The target is the Microcin J25-processing protein McjB C-terminal domain-containing protein from Shewanella.

Target sequence: MIFSKRVRAVFQNDRAKIDLPFFSGFPKNSCRGASIFLGYLLNARFPDSMIELIHGSNRYKNEHHYWLEVDGYIFDITADQFDQFSSPIYASLANPLQTYFSVIERSCVTKSYMGYALEETLKSDILRNLNVLLSSCKMPF

Starting antibody Fv, with heavy chain (HC) and light chain (LC) each numbered sequentially: VH: QVQLVQSGAEVKKPGASVKVSCKAFGYTFTSYSIHWVRQAPGQGLEWVGWITPGDGDNNYAQKFQGRVTMTRDTSISTAYMELSRLRSDDTAVYYCARDSKHRFNFPIWGQGTMVTVSS VL: DIQMTQSPSSVSASVGDRVTIACRASESIEKNANWYQQRPGKAPQLLIYAASQLQSGVPSRFSGSGSGTDFTLTINSLQPEDFATYYCQQEDAEPFTFGGGTKLEIK

Co-folded model of the target and the binder:
Amino acid sequence: MIFSKRVRAVFQNDRAKIDLPFFSGFPKNSCRGASIFLGYLLNARFPDSMIELIHGSNRYKNEHHYWLEVDGYIFDITADQFDQFSSPIYASLANPLQTYFSVIERSCVTKSYMGYALEETLKSDILRNLNVLLSSCKMPF
Amino acid sequence: QVQLVQSGAEVKKPGASVKVSCKAFGYTFTSYSIHWVRQAPGQGLEWVGWITPGDGDNNYAQKFQGRVTMTRDTSISTAYMELSRLRSDDTAVYYCARDSKHRFNFPIWGQGTMVTVSS
Amino acid sequence: DIQMTQSPSSVSASVGDRVTIACRASESIEKNANWYQQRPGKAPQLLIYAASQLQSGVPSRFSGSGSGTDFTLTINSLQPEDFATYYCQQEDAEPFTFGGGTKLEIK
Repeated sequence: MIFSKRVRAVFQNDRAKIDLPFFSGFPKNSCRGASIFLGYLLNARFPDSMIELIHGSNRYKNEHHYWLEVDGYIFDITADQFDQFSSPIYASLANPLQTYFSVIERSCVTKSYMGYALEETLKSDILRNLNVLLSSCKMPF
Repeated sequence: QVQLVQSGAEVKKPGASVKVSCKAFGYTFTSYSIHWVRQAPGQGLEWVGWITPGDGDNNYAQKFQGRVTMTRDTSISTAYMELSRLRSDDTAVYYCARDSKHRFNFPIWGQGTMVTVSS
Repeated sequence: DIQMTQSPSSVSASVGDRVTIACRASESIEKNANWYQQRPGKAPQLLIYAASQLQSGVPSRFSGSGSGTDFTLTINSLQPEDFATYYCQQEDAEPFTFGGGTKLEIK
């Protein structure tokens, strides 16, 4: 998935320019914001795709993680915050994290974006900035 | 119904250029990337590169960098591959293929275009 | 570049036989392997994607398995139309490389 790899590269390389919570430490602790904004950008580019935000939980450790399902494929661009992963997950049919995180909620990504707790003008400004950063990034992956 | 239709066979001399077309039918052209794959006679498959029809972004295998140019015309749902400074080992069937949107497998292929380079 | 090594380069078999074709990646590609069939004079056709997923319209006698570096295509109960060349392909990293092919011939 070329577009998702570009979004991940922008999140990693330009994280200081992105006004999302916890992005200074990306990919650590940034899974919800990263997944929601990736999903919203994917929805704009692929409007006929089914895109859901997945909320997983490990109740024994009280840990939470977020990722996307896009037309049945797993996208987890912050999976490498965990020691057992050396890279993000793109368009996978298997979710190795489901042995650790049980799915507790699925949401349409547009509803998740609307419900994300940031001011609407800030969300719009972040998206505008991301689109600028993406258009200046022509590096293939 | 979904199909890719390529331009006809070409015979070229060494040093010339060739431009192959790939017209898409039955799907939203701008939603999927077009890849180019070639096959020399009696040989295997070799990936050349891709183009994203929506914005015209592309990437080429290193061995073709500087000799290949991939373009498109979204108004007629057509992708192009131009290969310059042809040599005899560029003789091959050139295929266009559509990926599966989110992955880089190729469920849809054109019929192929034979390019023969001989002196 | 990730190299894809197929074996055998050719195999002779009869209708009704079971055939297994192997593909090895030079580094881990997880489940990012695909399989194609190519009949003489035709474009390749996708059979298996994501190592083990059957493409729509492909007969169930075809199956794929593997993860990491070692992948297998299996054809159960060969039919006359299965005599073709088979290619593996990786989609883990550019350039998206193909194996050298395995020619399946009628005995």

Every structure and binding effect described here is computed rather than measured.

What does HC Lys101→Ile, in CDR-H3, do to the starting design?

Result: Predicted binding is reduced. The lysine lies against target Phe46 and forms a salt bridge with target Asp48. Isoleucine cannot pair with that acid, a likely reason for the drop, though this design cannot be placed reliably on the target. The starting design remains the best so far.

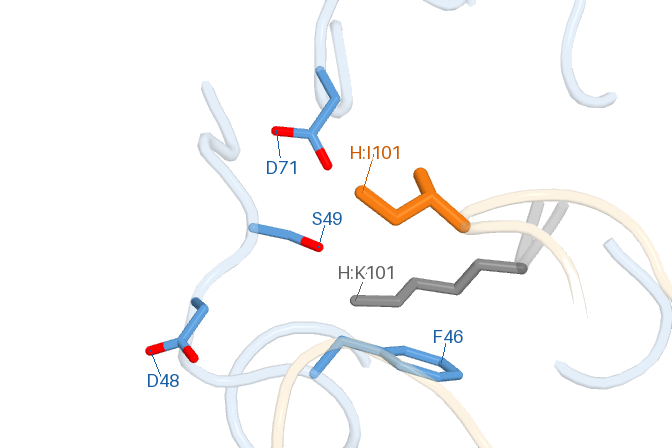
HC Lys101→Ile is shown with target Phe46, Asp48, Ser49 and Asp71, with the old side chain gray, the new one orange and the target's residues blue. Dashes in these pictures mark polar contacts in a single prediction; only those that persist from model to model count as bonds in the text.

How does the neighboring edit, HC His102→Tyr, fare?

Result: It is expected to hurt, so histidine stays. Its ring nestles among target Phe46, Val70, Tyr73 and Phe75 and hydrogen-bonds to target Ser49 and Asp71. The tyrosine design has no dependable bound structure; its larger ring probably fits this pocket poorly.

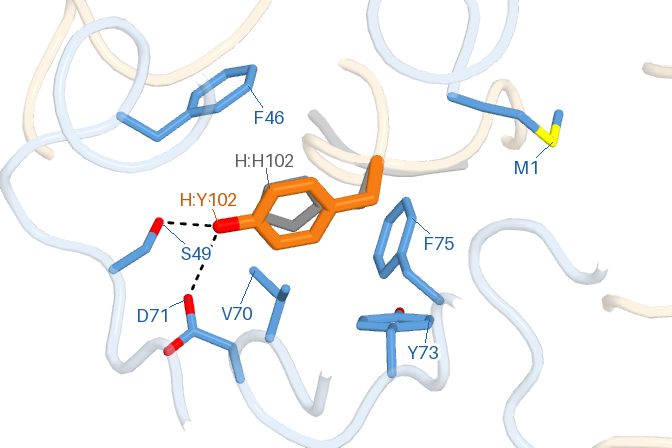
HC His102→Tyr is shown among target Phe46, Ser49, Val70, Asp71, Tyr73 and Phe75.

What happens with HC Asp57→Leu, in CDR-H2?

Result: Computed binding goes down, and the edit is dropped. The aspartate forms a salt bridge with target Arg6. Losing that charge pair is the likely cost, although the leucine design's position on the target is uncertain.

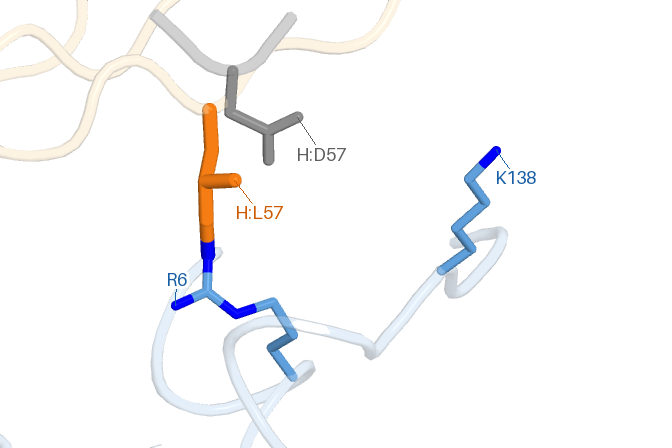
HC Asp57→Leu is shown with target Arg6 and Lys138.

What about HC Thr52→Gln, in the same loop?

Result: The edit is predicted to be advantageous, and this becomes the best design so far. Threonine only grazes target Arg45, while glutamine brushes target Phe46. Longer reach may help, but such faint contacts do not really explain the gain.

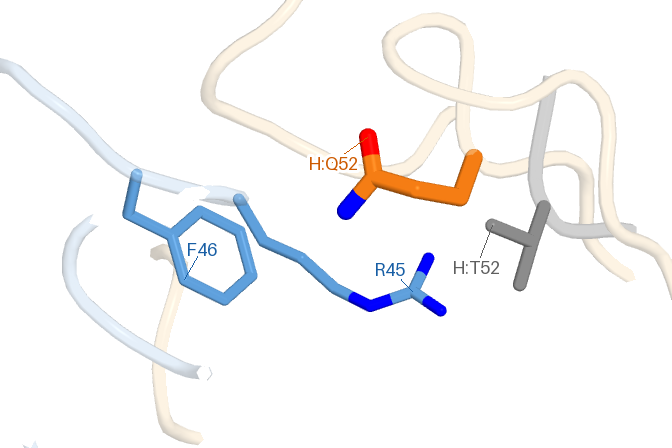
HC Thr52→Gln is shown beside target Arg45 and Phe46.

With HC Gln52 in place, what does HC His102→Tyr do?

Result: Predicted binding is greatly reduced, and histidine is kept. Here it touches target Val70, Tyr73 and Phe75 and hydrogen-bonds to target Asp71. Tyrosine again yields no trustworthy complex, suggesting that an aromatic ring alone cannot replace histidine's size and polar nitrogens.

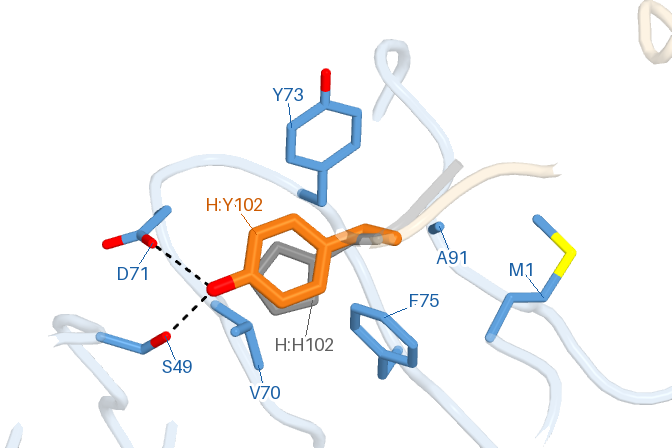
HC His102→Tyr is shown with target residues including Val70, Asp71, Tyr73 and Phe75.

How does the design respond to HC Asp55→Leu, in CDR-H2?

Result: The edit is predicted to be damaging and is left out. The aspartate's salt bridge with target Arg45 gives way to simple packing against that residue. HC Asp57 picks up a salt bridge with the same arginine, apparently without making up the loss.

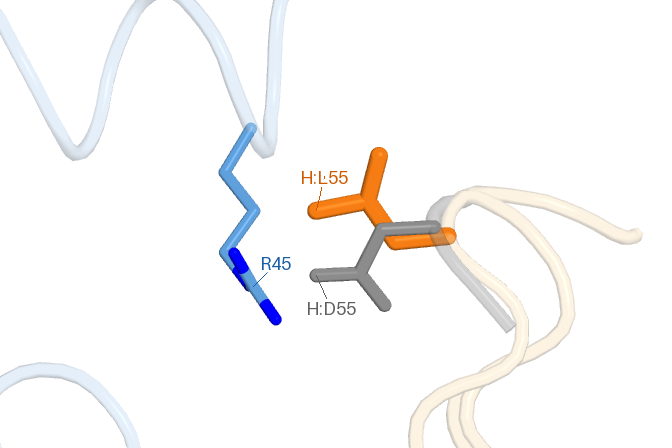
HC Asp55→Leu is shown next to target Arg45.

What is the effect of LC Asp92→Gly, in CDR-L3?

Result: Computed binding goes down, so aspartate stays. It has a backbone hydrogen bond with target Lys5, whereas glycine holds no lasting contact. Glycine's flexibility may loosen the loop shape that supports this bond.

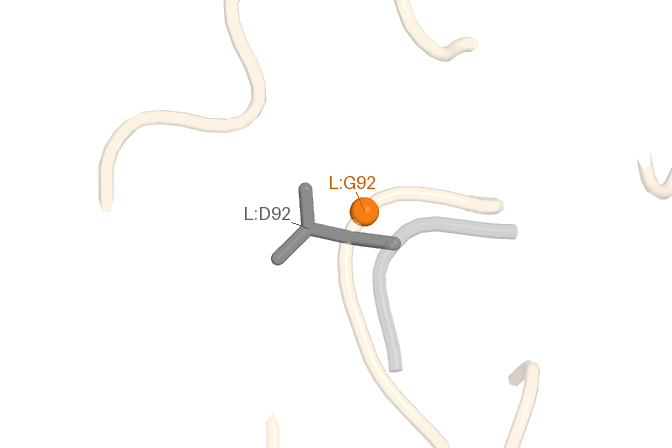
LC Asp92→Gly is shown with no target residue near enough to draw.

How does HC His102→Asn compare with the best design so far?

Result: It is expected to hurt badly and is not kept. Histidine hydrogen-bonds to target Asp71 while resting against target Val70, Tyr73 and Phe75. The asparagine design finds no convincing placement. Its amide can form hydrogen bonds but probably fills too little of the pocket.

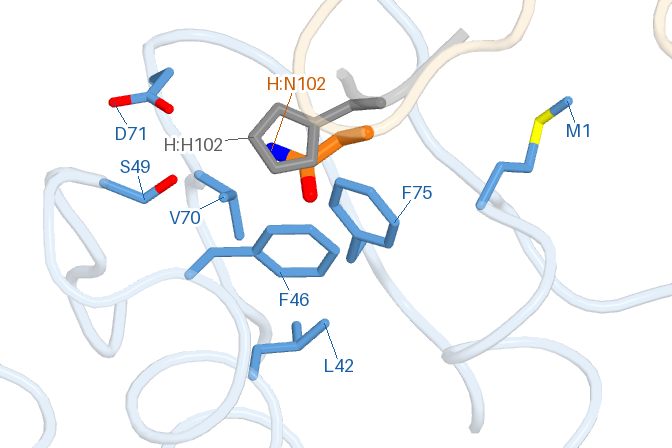
HC His102→Asn is shown with target residues including Phe46, Ser49, Val70, Asp71 and Phe75.

What does LC Glu94→Tyr do in CDR-L3?

Result: Computed binding goes down sharply, and glutamate is retained. It rests against Phe141, the target's C-terminal residue. Tyrosine's rigid, bulky ring may be hard to fit there, but the modelled complex is too uncertain to show this.

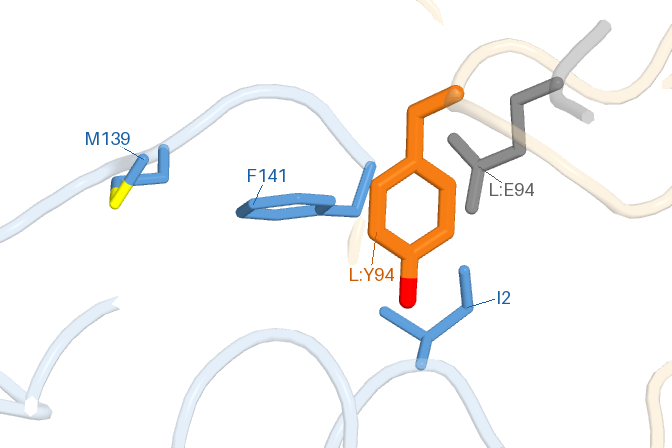
LC Glu94→Tyr is shown with target Ile2, Met139 and Phe141.

What follows from HC Thr30→Ala, in CDR-H1?

Result: Predicted binding is essentially unchanged. Neither residue keeps a stable contact with the target, which probably explains why trimming the side chain matters little. The best design so far keeps threonine.

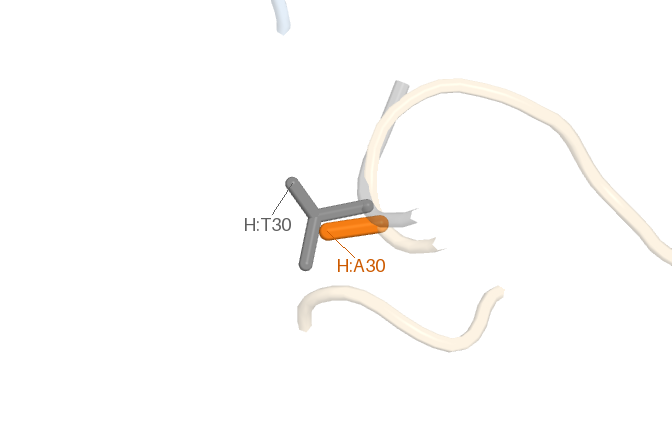
HC Thr30→Ala is shown without target residues, as none lies close enough.

How does HC Asp55→Phe fare?

Result: Predicted binding is reduced, so aspartate stays. Like leucine, phenylalanine leans against target Arg45 in place of the salt bridge. Both hydrophobic replacements fall short, suggesting that negative charge is what counts here.

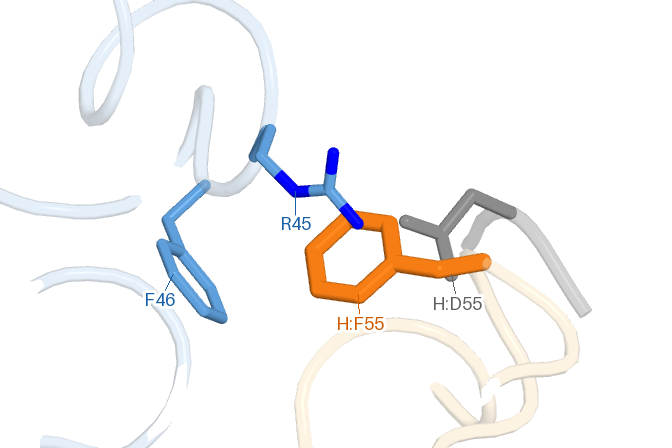
HC Asp55→Phe is shown beside target Arg45 and Phe46.

What happens with HC Phe104→Gln, in CDR-H3?

Result: Predicted binding is greatly improved, making this the best design so far. Phenylalanine simply lies against target Met1 and Ile2. Glutamine still touches Ile2 and adds hydrogen bonds to the backbone of both residues, so the target's N-terminus appears to suit a polar partner.

Other contacts appear too and may share in the gain. HC Asp57 forms a salt bridge with target Arg45, LC Asp92 forms one with target Lys5, and LC Glu91 meets target Met1.

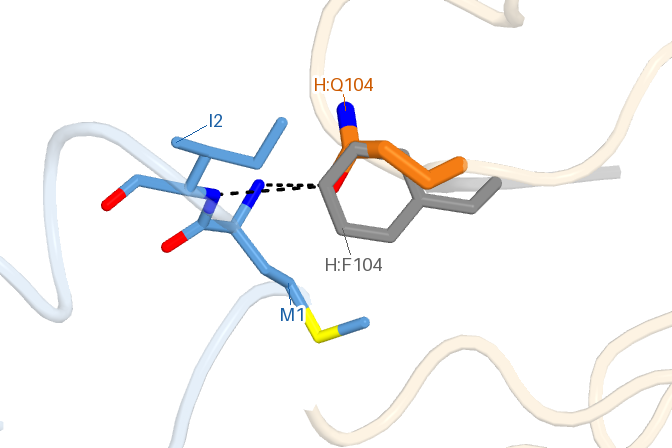
HC Phe104→Gln is shown with target Met1 and Ile2.

With HC Gln104 carried forward, what does HC Gln52→Phe do?

Result: Computed binding goes up, and this is now the best design so far. Glutamine at this stage contacts target Arg45, while phenylalanine covers both that residue and target Phe46. A flat ring plausibly offers a better surface for an arginine and a neighboring aromatic side chain.

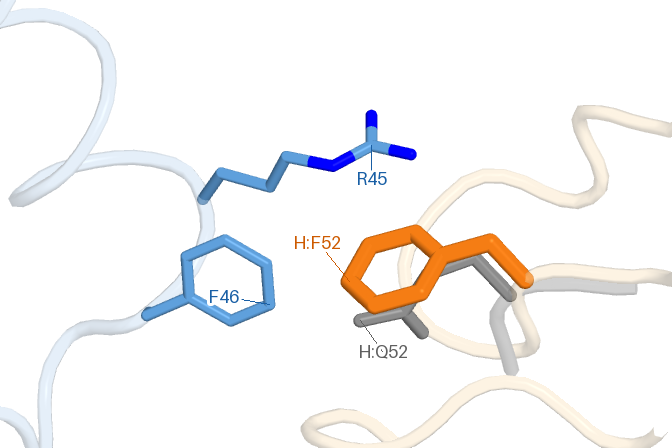
HC Gln52→Phe is shown beside target Arg45 and Phe46.

How does HC Lys101→Ile behave alongside HC Phe52 and Gln104?

Result: It is again predicted to be damaging, and lysine stays. Isoleucine preserves the contact with target Phe46 but loses lysine's salt bridge to target Asp48 and hydrogen bond to target Ser49. HC Ser31 also loses its hydrogen bond to target Asp48. Lysine's charged tip thus seems to support a small polar network.

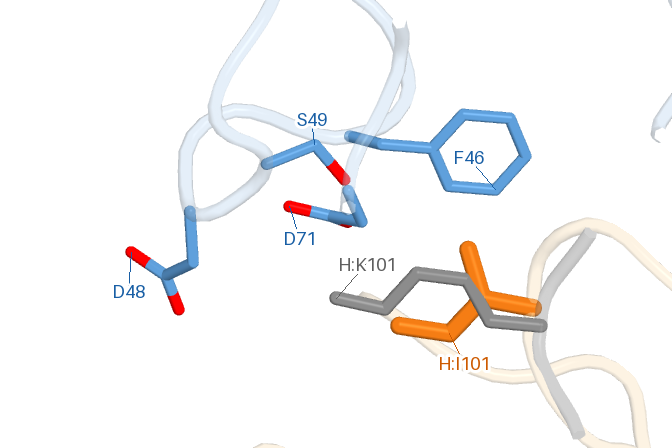
HC Lys101→Ile is shown with target Phe46, Asp48, Ser49 and Asp71.

What is the effect of LC Glu91→Leu, in CDR-L3?

Result: The edit is expected to hurt and is set aside. Both side chains touch target Met1, and HC Arg103 gains a contact with that methionine. These contacts do not explain the decline.

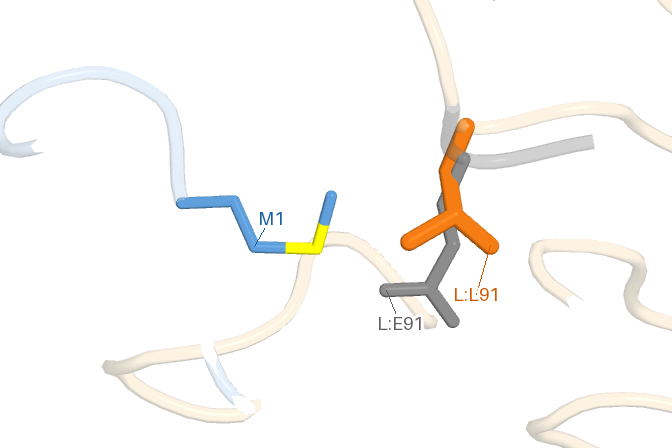
LC Glu91→Leu is shown next to target Met1.

What about LC Glu94→Met?

Result: It is predicted to be tolerated, with no clear gain, so glutamate remains. Methionine keeps the contact with target Phe141 and also reaches target Ile2. Taken with the tyrosine design, this suggests that a flexible, unbranched side chain matters more here than charge.

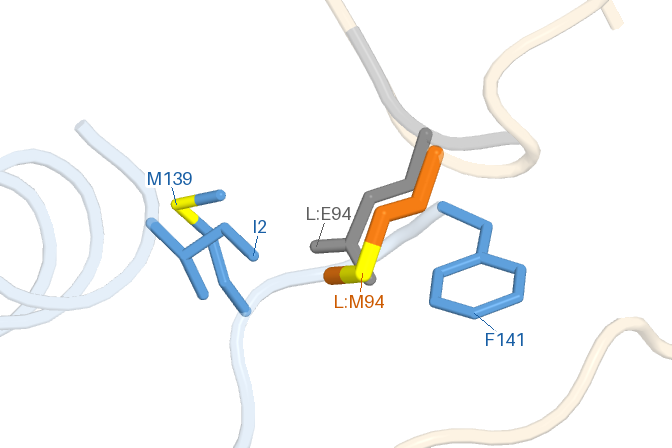
LC Glu94→Met is shown with target Ile2, Met139 and Phe141.

Which design ranks best overall?

It carries HC Thr52→Phe and HC Phe104→Gln. Its predicted binding is greatly improved over the start, and its interface is modelled with confidence.

Its sequence: VH: QVQLVQSGAEVKKPGASVKVSCKAFGYTFTSYSIHWVRQAPGQGLEWVGWIFPGDGDNNYAQKFQGRVTMTRDTSISTAYMELSRLRSDDTAVYYCARDSKHRQNFPIWGQGTMVTVSS VL: DIQMTQSPSSVSASVGDRVTIACRASESIEKNANWYQQRPGKAPQLLIYAASQLQSGVPSRFSGSGSGTDFTLTINSLQPEDFATYYCQQEDAEPFTFGGGTKLEIK

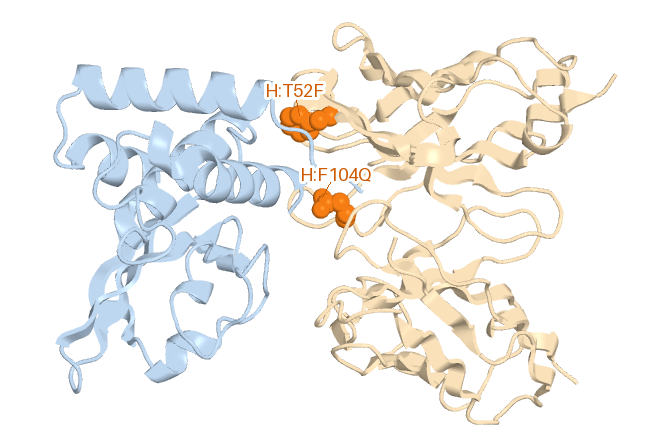
The whole complex is shown with the target pale blue, the binder pale orange and the side chains that differ from the start as orange spheres.

What does this target want from a binder?

The predictions favor a CDR-H3 that combines packing with well-placed polar groups. HC His102 fits among target Phe46, Val70, Tyr73 and Phe75 while bonding to target Ser49 and Asp71. HC Lys101 supplies a positive charge for target Asp48, and HC Gln104 offers an amide to the target's N-terminal backbone.

In CDR-H2, they favor an aromatic ring at HC 52 against target Arg45 and Phe46, with acids at HC 55 and 57 for target Arg45 and Arg6. In CDR-L3, they favor LC Glu91 by target Met1, LC Asp92 by target Lys5, and flexible glutamate or methionine at LC 94 against target Phe141. HC Trp50 against target Ile2 and HC Arg103 against target Tyr73 and Ala91 also belong to the modelled interface, though no edit tests them.

The edits most to avoid are tyrosine or asparagine at HC 102 and tyrosine at LC 94. Predicted binding also suffers with glycine at LC 92, leucine at LC 91, or a hydrophobic side chain in place of a salt bridge at HC 55, 57 or 101.